Student: The target is the oxidative damage protection protein from Gemmatimonadota.

Target sequence: MAGSSGTSALQCVRCDKPDRQPISRAPFPNDLGQRLVAEICLECWDEWKQRQMLLINHYGLNVRDPRAREFLVSNLRSFLFAEGDDQAEIDTSKEGNVNW

Starting nanobody sequence: EVQLVESGGGLVQPGGSLRLSCAASGFTVSISIVAWYRQAPGKGRELVAGIDKGGGKVYADSVKGRFTISRDNAKNTLYLQMNSLRPEDTAVYYCAAMLLIPGSFRVKDHWGQGTLVTVSS

This is the structural model for those sequences.
């Protein structure tokens, strides 16, 4: 219970490890940002940031474009929170047909 | 069917070098996001290096200047050149492809079996 004894003791939902350092600031001013601070450790967040750079550069995303933001948020939720994995079996054997 | 097969792992002394290879099939490396991840004992899997279709590269801070990701498009193969190896580089190294799910805004990771790199004095 309540081990908030001085340094924030976070059980990260992605790496599933206790005593993790949380993100120092909410990256978004909404419920997602609050969830990230509460649930995701700094190391997992840094992994997402590196992955995000690969996605932005690969797909040429303009982060001011609402569609690009939707793409990035969808991938953030999948990567950090495993959301979307329960919706359907995904057939990845056809990925050689990626069109951009 | 997407397949990724890693090779080149082994035991090496600190300061040594290794070159990892990842033979890919079922997709085209040159137009995909492909990456190396590693998982050390007791730790989560972490991104080591990635490369996109335009040749843009990302490296973890812990390996910058020591590791180089590259690819051979004719062989559909991804490489990781690891120089100046340290004991903390000991891990199972995984090749990964981040492929777009058809009709979706999400990418899905595909993984190889991993290859063990041990750096020990």
């Amino acid at each position: 219970m309540a081990g908030s004894s001085g340094t924030s003791a976070l059980q990260c939902v992605r790496c599933d490890k206790p005593d993790r350092q949380p993100i120092s600031r909410a990256p978004f001013p909404n419920d997602l940002g609050q969830r990230l601070v509460a649930e995701i450790c700094l190391e997992c967040w840094d992994e997402w940031k590196q992955r995000q750079m690969l996605l932005i550069n690969h797909y040429g995303l303009n982060v001011r474009d609402p569609r690009a933001r939707e793409f990035l948020v969808s991938n953030l939720r999948s990567f950090l929170f495993a959301e979307g994995d329960d919706q359907a079996e995904i057939d990845t054997s056809k990925e050689g047909n990626v069109n951009w | 069917e997407v397949q990724l097969v890693e090779s080149g792992g082994g035991l090496v002394q600190p300061g040594g070098s290794l070159r990892l290879s990842c033979a890919a099939s079922g997709f085209t490396v040159s137009i995909s996001i492909v990456a190396w991840y590693r998982q050390a004992p007791g730790k989560g899997r972490e991104l080591v290096a990635g490369i996109d279709k335009g040749g843009g590269k990302v490296y973890a801070d812990s390996v910058k200047g020591r590791f180089t990701i590259s690819r051979d498009n004719a062989k559909n193969t991804l490489y990781l050149q690891m120089n100046s190896l340290r004991p903390e580089d000991t891990a199972v190294y995984y090749c990964a492809a981040m492929l777009l799910i058809p009709g979706s805004f999400r990418v899905k990771d595909h993984w190889g079996q991993g290859t063990l790199v041990t750096v020990s004095s």

The structures and binding outcomes here are all predictions, with no measurements behind them.

Tell me if the binder replacements G26Y, F105A and R106H compromise binding.

Tutor: Yes, predicted binding is compromised. In the starting binder's CDR3, F105 rests against target E70 and F71 and makes a backbone hydrogen bond to N75. Binder R106 lies against target S74 and G84, hydrogen-bonding to the latter's backbone, while G26 in CDR1 has no steady contact. The mutant cannot be placed reliably, so the cause is unresolved. The starting design remains the template, meaning the best design so far.

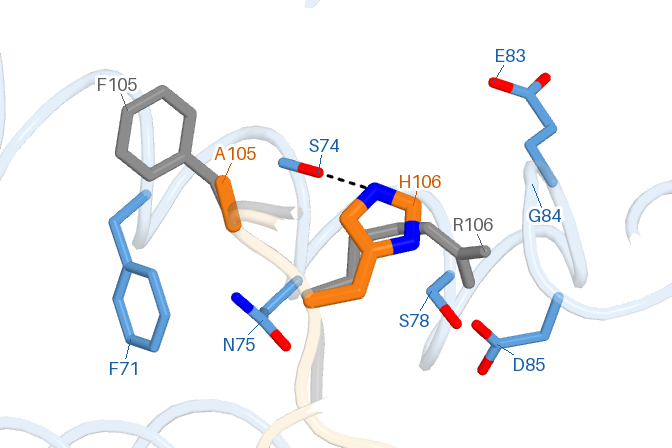
Binder R106H and F105A near target F71, S74, N75 and G84, with old side chains gray, new ones orange and target residues blue. Here and below, any dashes link polar atoms that lie close in one sampled model; the description keeps to bonds found in a majority of the models.

Student: Do I33R and I101Y leave binding better or worse than the template's?

Tutor: Far worse, by prediction. Binder I33 in CDR1 nestles against target L54, L55 and H58, and I101 in CDR3 meets target I90. Forcing a charged arginine against two leucines is plausibly costly, though the bulkier tyrosine may contribute. Neither is kept.

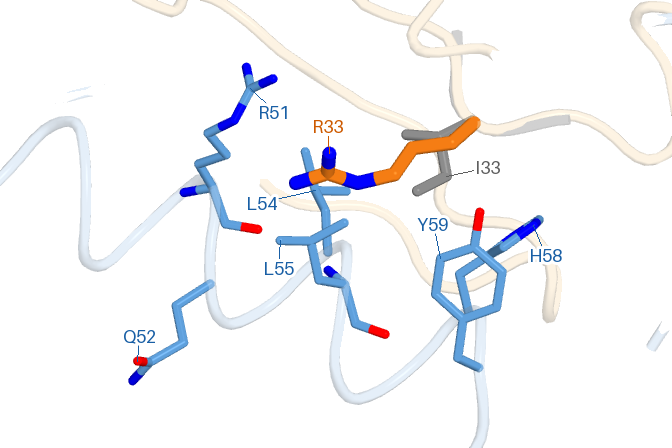
Binder I33R, overlaid on the template's pose, near target L54, L55 and H58.

Student: Classify I101V as affinity-enhancing, affinity-reducing or neutral.

Tutor: Neutral, as modelled. Valine is one carbon smaller but still reaches target I90, suggesting that either branched hydrophobic side chain serves. The template keeps I101.

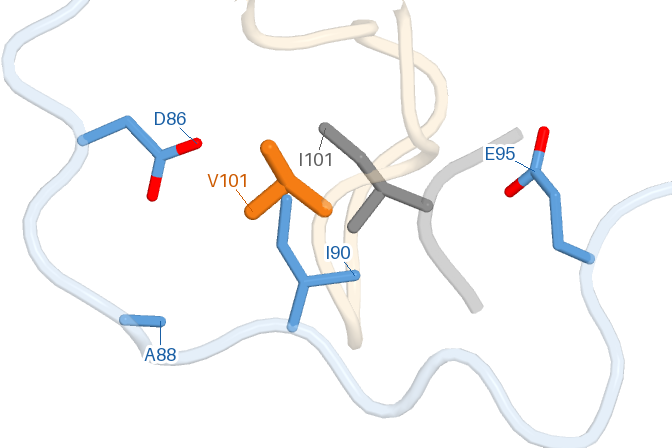
Binder I101V near target A88, I90 and E95.

Student: Does D109Q make the binder stickier?

Tutor: No, it is predicted to be less sticky. D109 in CDR3 forms a salt bridge with target R51. Glutamine can hydrogen-bond but lacks the negative charge, which probably explains the loss. D109 stays.

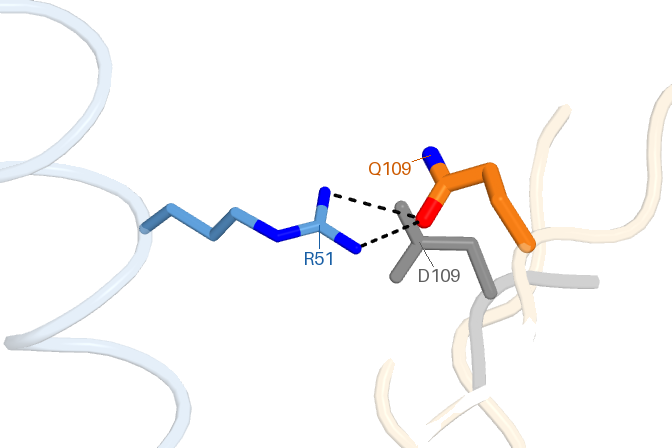
Binder D109Q beside target R51.

Student: Do G26Y, I31L and G50E leave binding unchanged?

Tutor: No, computed binding drops sharply. Binder G26 has no stable partner, I31 in CDR1 grazes target H58, and G50 in CDR2 just brushes target L54. Glutamate may crowd that leucine with a charged group, but without a dependable pose this is conjecture. All three are discarded.

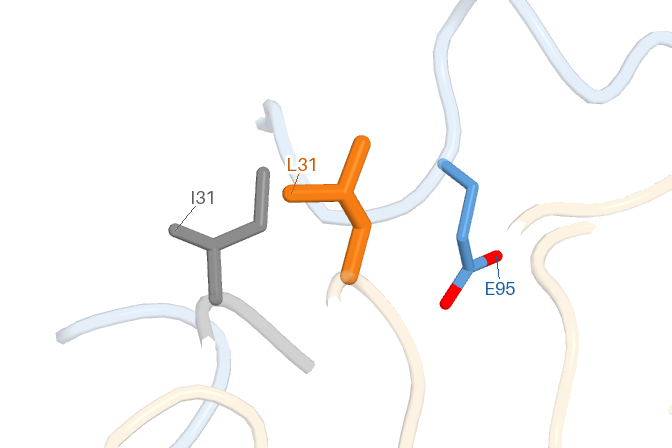
Binder I31L near target E95.

Student: Tell me if G50R alone compromises binding.

Tutor: Yes, predicted binding suffers severely, so G50 stays. Glycine has no side chain, and its closeness to target L54 may leave little room for a long, charged one. That would also fit the glutamate mutant.

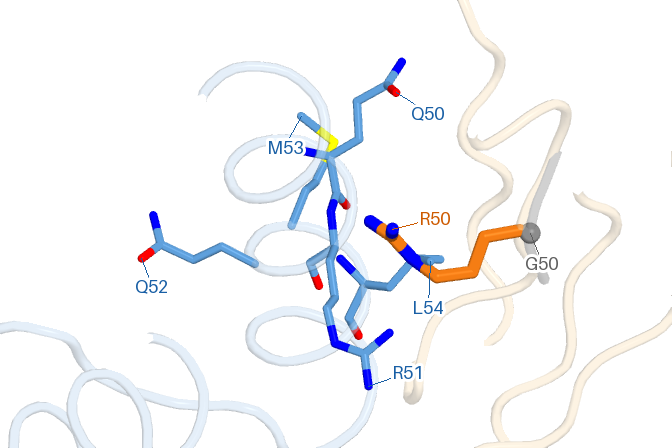
Binder G50R, overlaid on the template's pose, near target Q50, R51 and L54.

Student: Is binding better or worse with K53W and H110T?

Tutor: Much worse in the prediction. K53 in CDR2 leans on target H58 and makes a backbone hydrogen bond to it, whereas H110 in CDR3 has no lasting contact. Tryptophan's bulk could shift the loop and break that bond, although an indirect effect of the threonine is possible. The template stands.

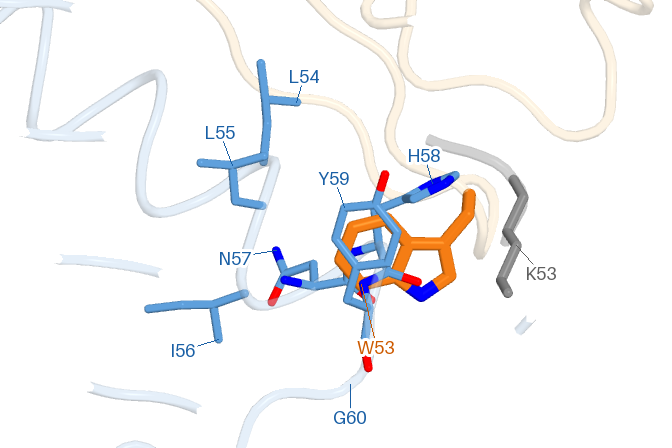
Binder K53W, overlaid on the template's pose, near target N57, H58 and Y59.

Student: How would you classify the mutant with D52T, G54Y and R106L?

Tutor: Affinity-enhancing, as computed. In CDR2, D52 touches only target H58, while T52 reaches L54, N57 and H58. Binder Y54 adds a ring against target H58, where glycine has no steady contact. In CDR3, L106 gives up arginine's hydrogen bond to target G84, but keeps touching S74 and G84 and adds N75, S78 and D85.

Elsewhere, backbone hydrogen bonds from binder G42 to target K17 and from binder L47 to target E47 disappear, as does the close approach of binder E46 to the similarly charged E47. Broader packing plausibly drives the gain, though no single replacement can be credited. This mutant becomes the template.

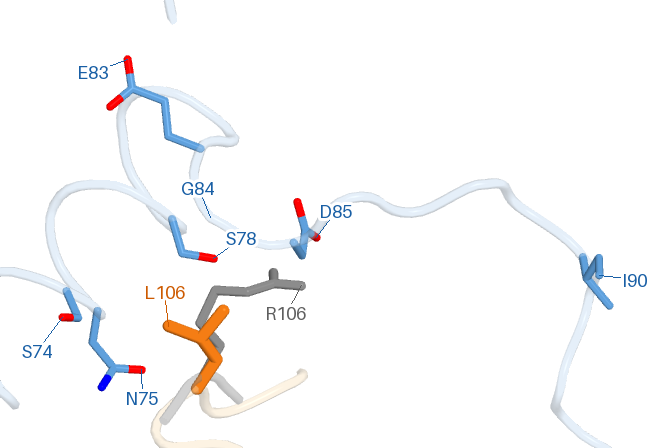
Binder R106L among target S74, N75, S78, G84 and D85.

Student: Do I33H, Y54R and L100F make it stickier?

Tutor: No, it is expected to be far less sticky. Histidine brings polarity to where binder I33 meets target L54 and L55, and arginine removes the tyrosine ring lying on target H58. L100 in CDR3 only skims target Y59 and F71. Disrupted packing around H58 seems likely, but no reliable pose confirms it. None carries forward.

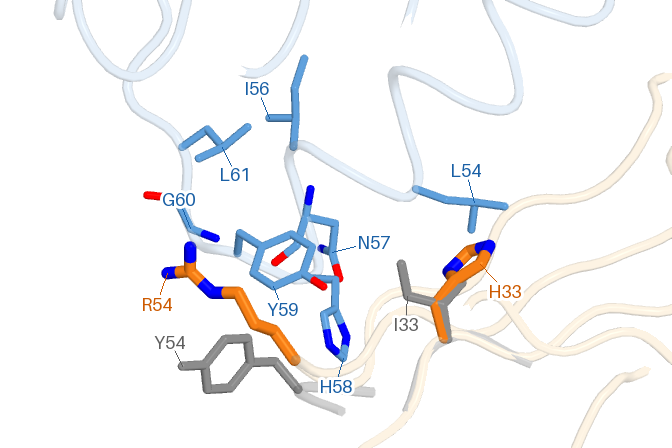
Binder I33H and Y54R, overlaid on the template's pose, near target L54, N57 and H58.

Student: Is binding unchanged by T52H, G56S and V107T?

Tutor: No, modelled binding falls steeply. Binder T52 fits against target L54, N57 and H58, where histidine may be too large. V107 in CDR3 touches target L55 and makes backbone hydrogen bonds to R51 and N75; threonine has a similar shape but could put a hydroxyl against that leucine. G56 in CDR2 has no consistent contact. The effects cannot be separated, and the template holds.

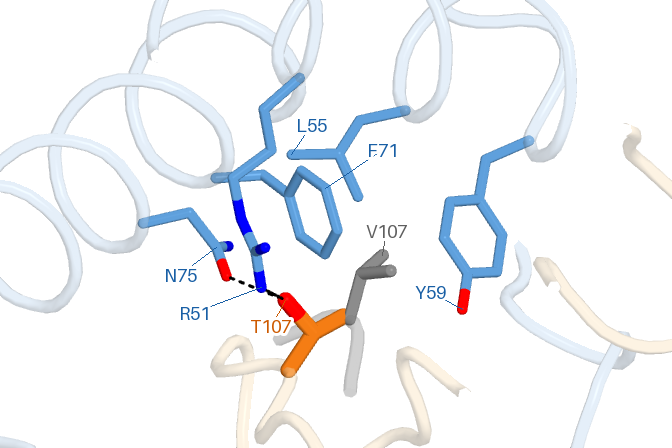
Binder V107T near target R51, L55 and N75.

Student: Tell me if G26A, I33T and G56K compromise binding.

Tutor: Yes, heavily, according to the prediction. Of these binder residues, only I33 has steady partners, target L54, L55 and H58. A smaller, more polar threonine probably covers them poorly, though losing either glycine could also alter a loop. The mutant is set aside.

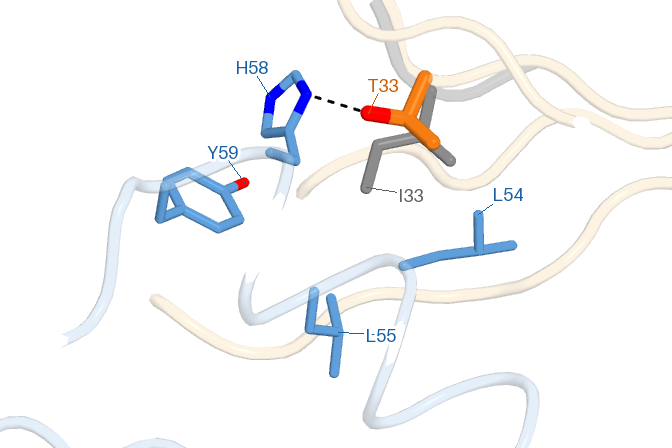
Binder I33T near target L54, L55 and H58.

Student: Does F105G leave binding better or worse?

Tutor: Better, by prediction. The ring's contact with target F71 goes, but the backbone hydrogen bond to N75 survives, and binder L100 now settles against target F71 and V98. Perhaps a small, flexible glycine lets CDR3 seat more closely. F105G joins the template.

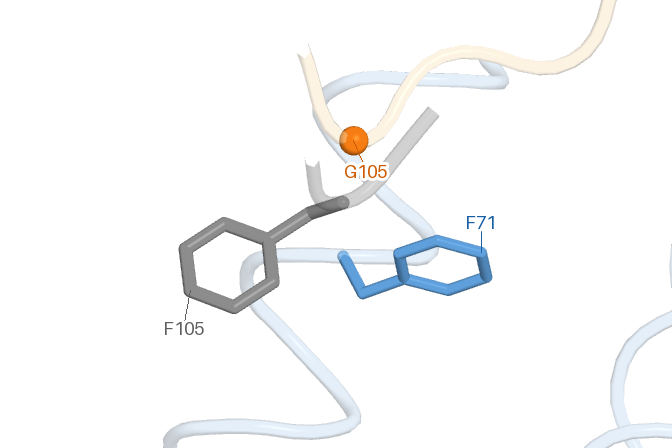
Binder F105G beside target F71.

Student: Classify the combination of I51L, K53F and I101V.

Tutor: Strongly affinity-reducing, as modelled. Binder I101 touches target I90, and valine there is neutral alone on the starting design, so suspicion falls on CDR2. Phenylalanine may disturb binder K53's packing and backbone bond with target H58. Binder I51 hardly reaches target L54, but leucine could reshape the loop. None is adopted.

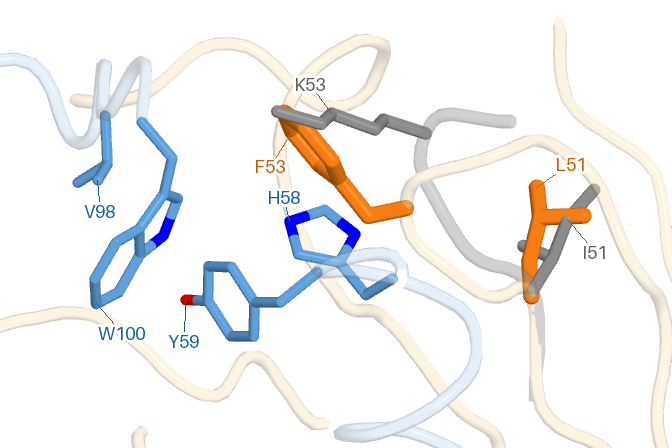
Binder K53F and I51L, overlaid on the template's pose, with target H58, Y59, V98 and W100.

Student: Is the binder stickier with G26N, I31P and P102N?

Tutor: No, it is predicted to be much less sticky. The template's contacts here are faint: binder G26 with target E95, I31 with target H58 and N97, and P102 in CDR3 with target D91. They do not explain such a loss. Changing glycines and prolines alters backbone freedom, so loop shape may be responsible. The template is retained.

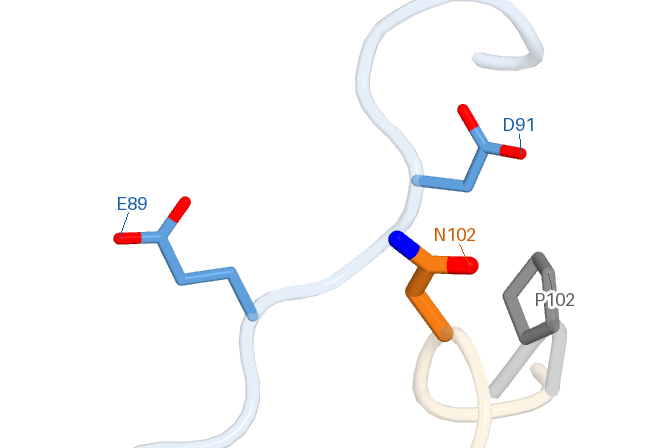
Binder P102N near target E89 and D91.

Student: Do G56F and M98L leave binding unchanged?

Tutor: No, computed binding goes up. Binder G56 merely brushes target N57, whereas F56 lies against both M53 and N57. In CDR3, M98 touches target L54, and L98 rests on target R51 instead. Backbone hydrogen bonds form from binder I31 to target H58 and from binder Y59 to target Q50, and binder L100 gains contact with the target's own Y59. Binder L47 loses target L54, and binder K108 loses target I90.

An aromatic ring against methionine is often favorable and may help here, but neither replacement is tested alone. Both enter the template.

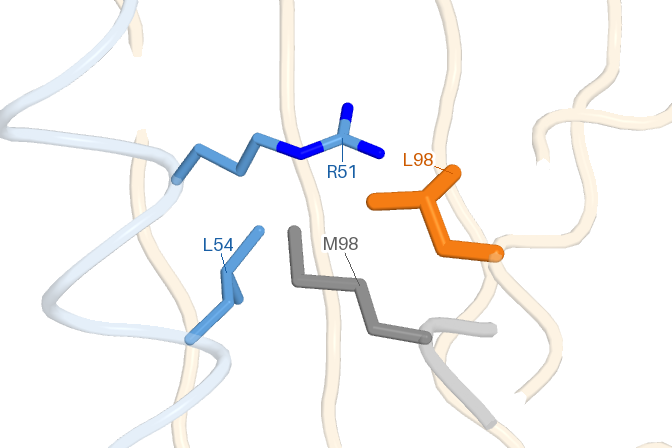
Binder M98L near target R51 and L54.

Student: Tell me if T52Q and L98G compromise binding.

Tutor: Yes, predicted binding is greatly weakened. Binder T52 now hydrogen-bonds to target N57 while touching L54, N57 and H58, and the longer glutamine may not fit. Glycine also removes the side chain resting on target R51. Either could matter, and neither is kept.

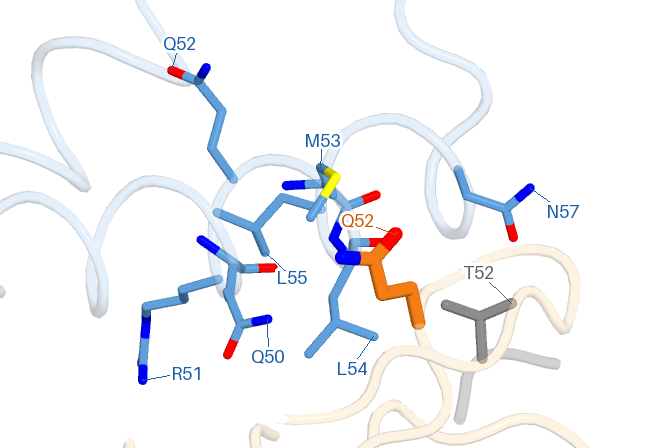
Binder T52Q, overlaid on the template's pose, near target M53, L54 and N57.

Student: Which design is best overall?

Tutor: The one carrying D52T, G54Y, G56F, M98L, F105G and R106L. It is predicted to bind far better than the start, with a confidently modelled interface.

Its sequence is: EVQLVESGGGLVQPGGSLRLSCAASGFTVSISIVAWYRQAPGKGRELVAGITKYGFKVYADSVKGRFTISRDNAKNTLYLQMNSLRPEDTAVYYCAALLLIPGSGLVKDHWGQGTLVTVSS

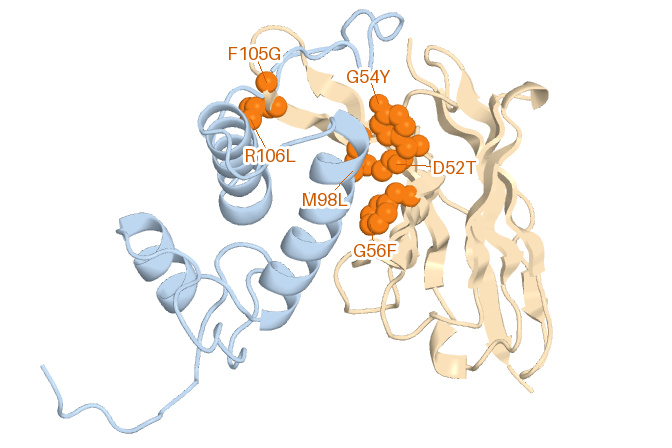
The final complex, with the target pale blue, the binder pale orange and side chains that differ from the start as orange spheres.

Student: What does this target want from a binder?

Tutor: The predictions favor close packing over the target's helical M53, L54, L55, N57 and H58. The binder supplies hydrophobic I33 and V58, compact T52 and aromatic Y54 and F56, with backbone hydrogen bonds from I31 and K53 to target H58.

In CDR3, they favor a negative charge at 109 for target R51, and aliphatic side chains nearby: L98 on that same arginine, L100 on target Y59, F71 and V98, L106 around target S74 and S78, and V107 on target L55. Isoleucine or valine serves at binder 101. Glycine is preferred to phenylalanine at 105, keeping the backbone bond to target N75.

They disfavor arginine at binder G50 and giving up D109's charge for glutamine. More tentatively, since the evidence comes from combined replacements, they argue against polar or charged residues at binder 33, larger ones at 52, aromatic ones at 53 and replacing G26.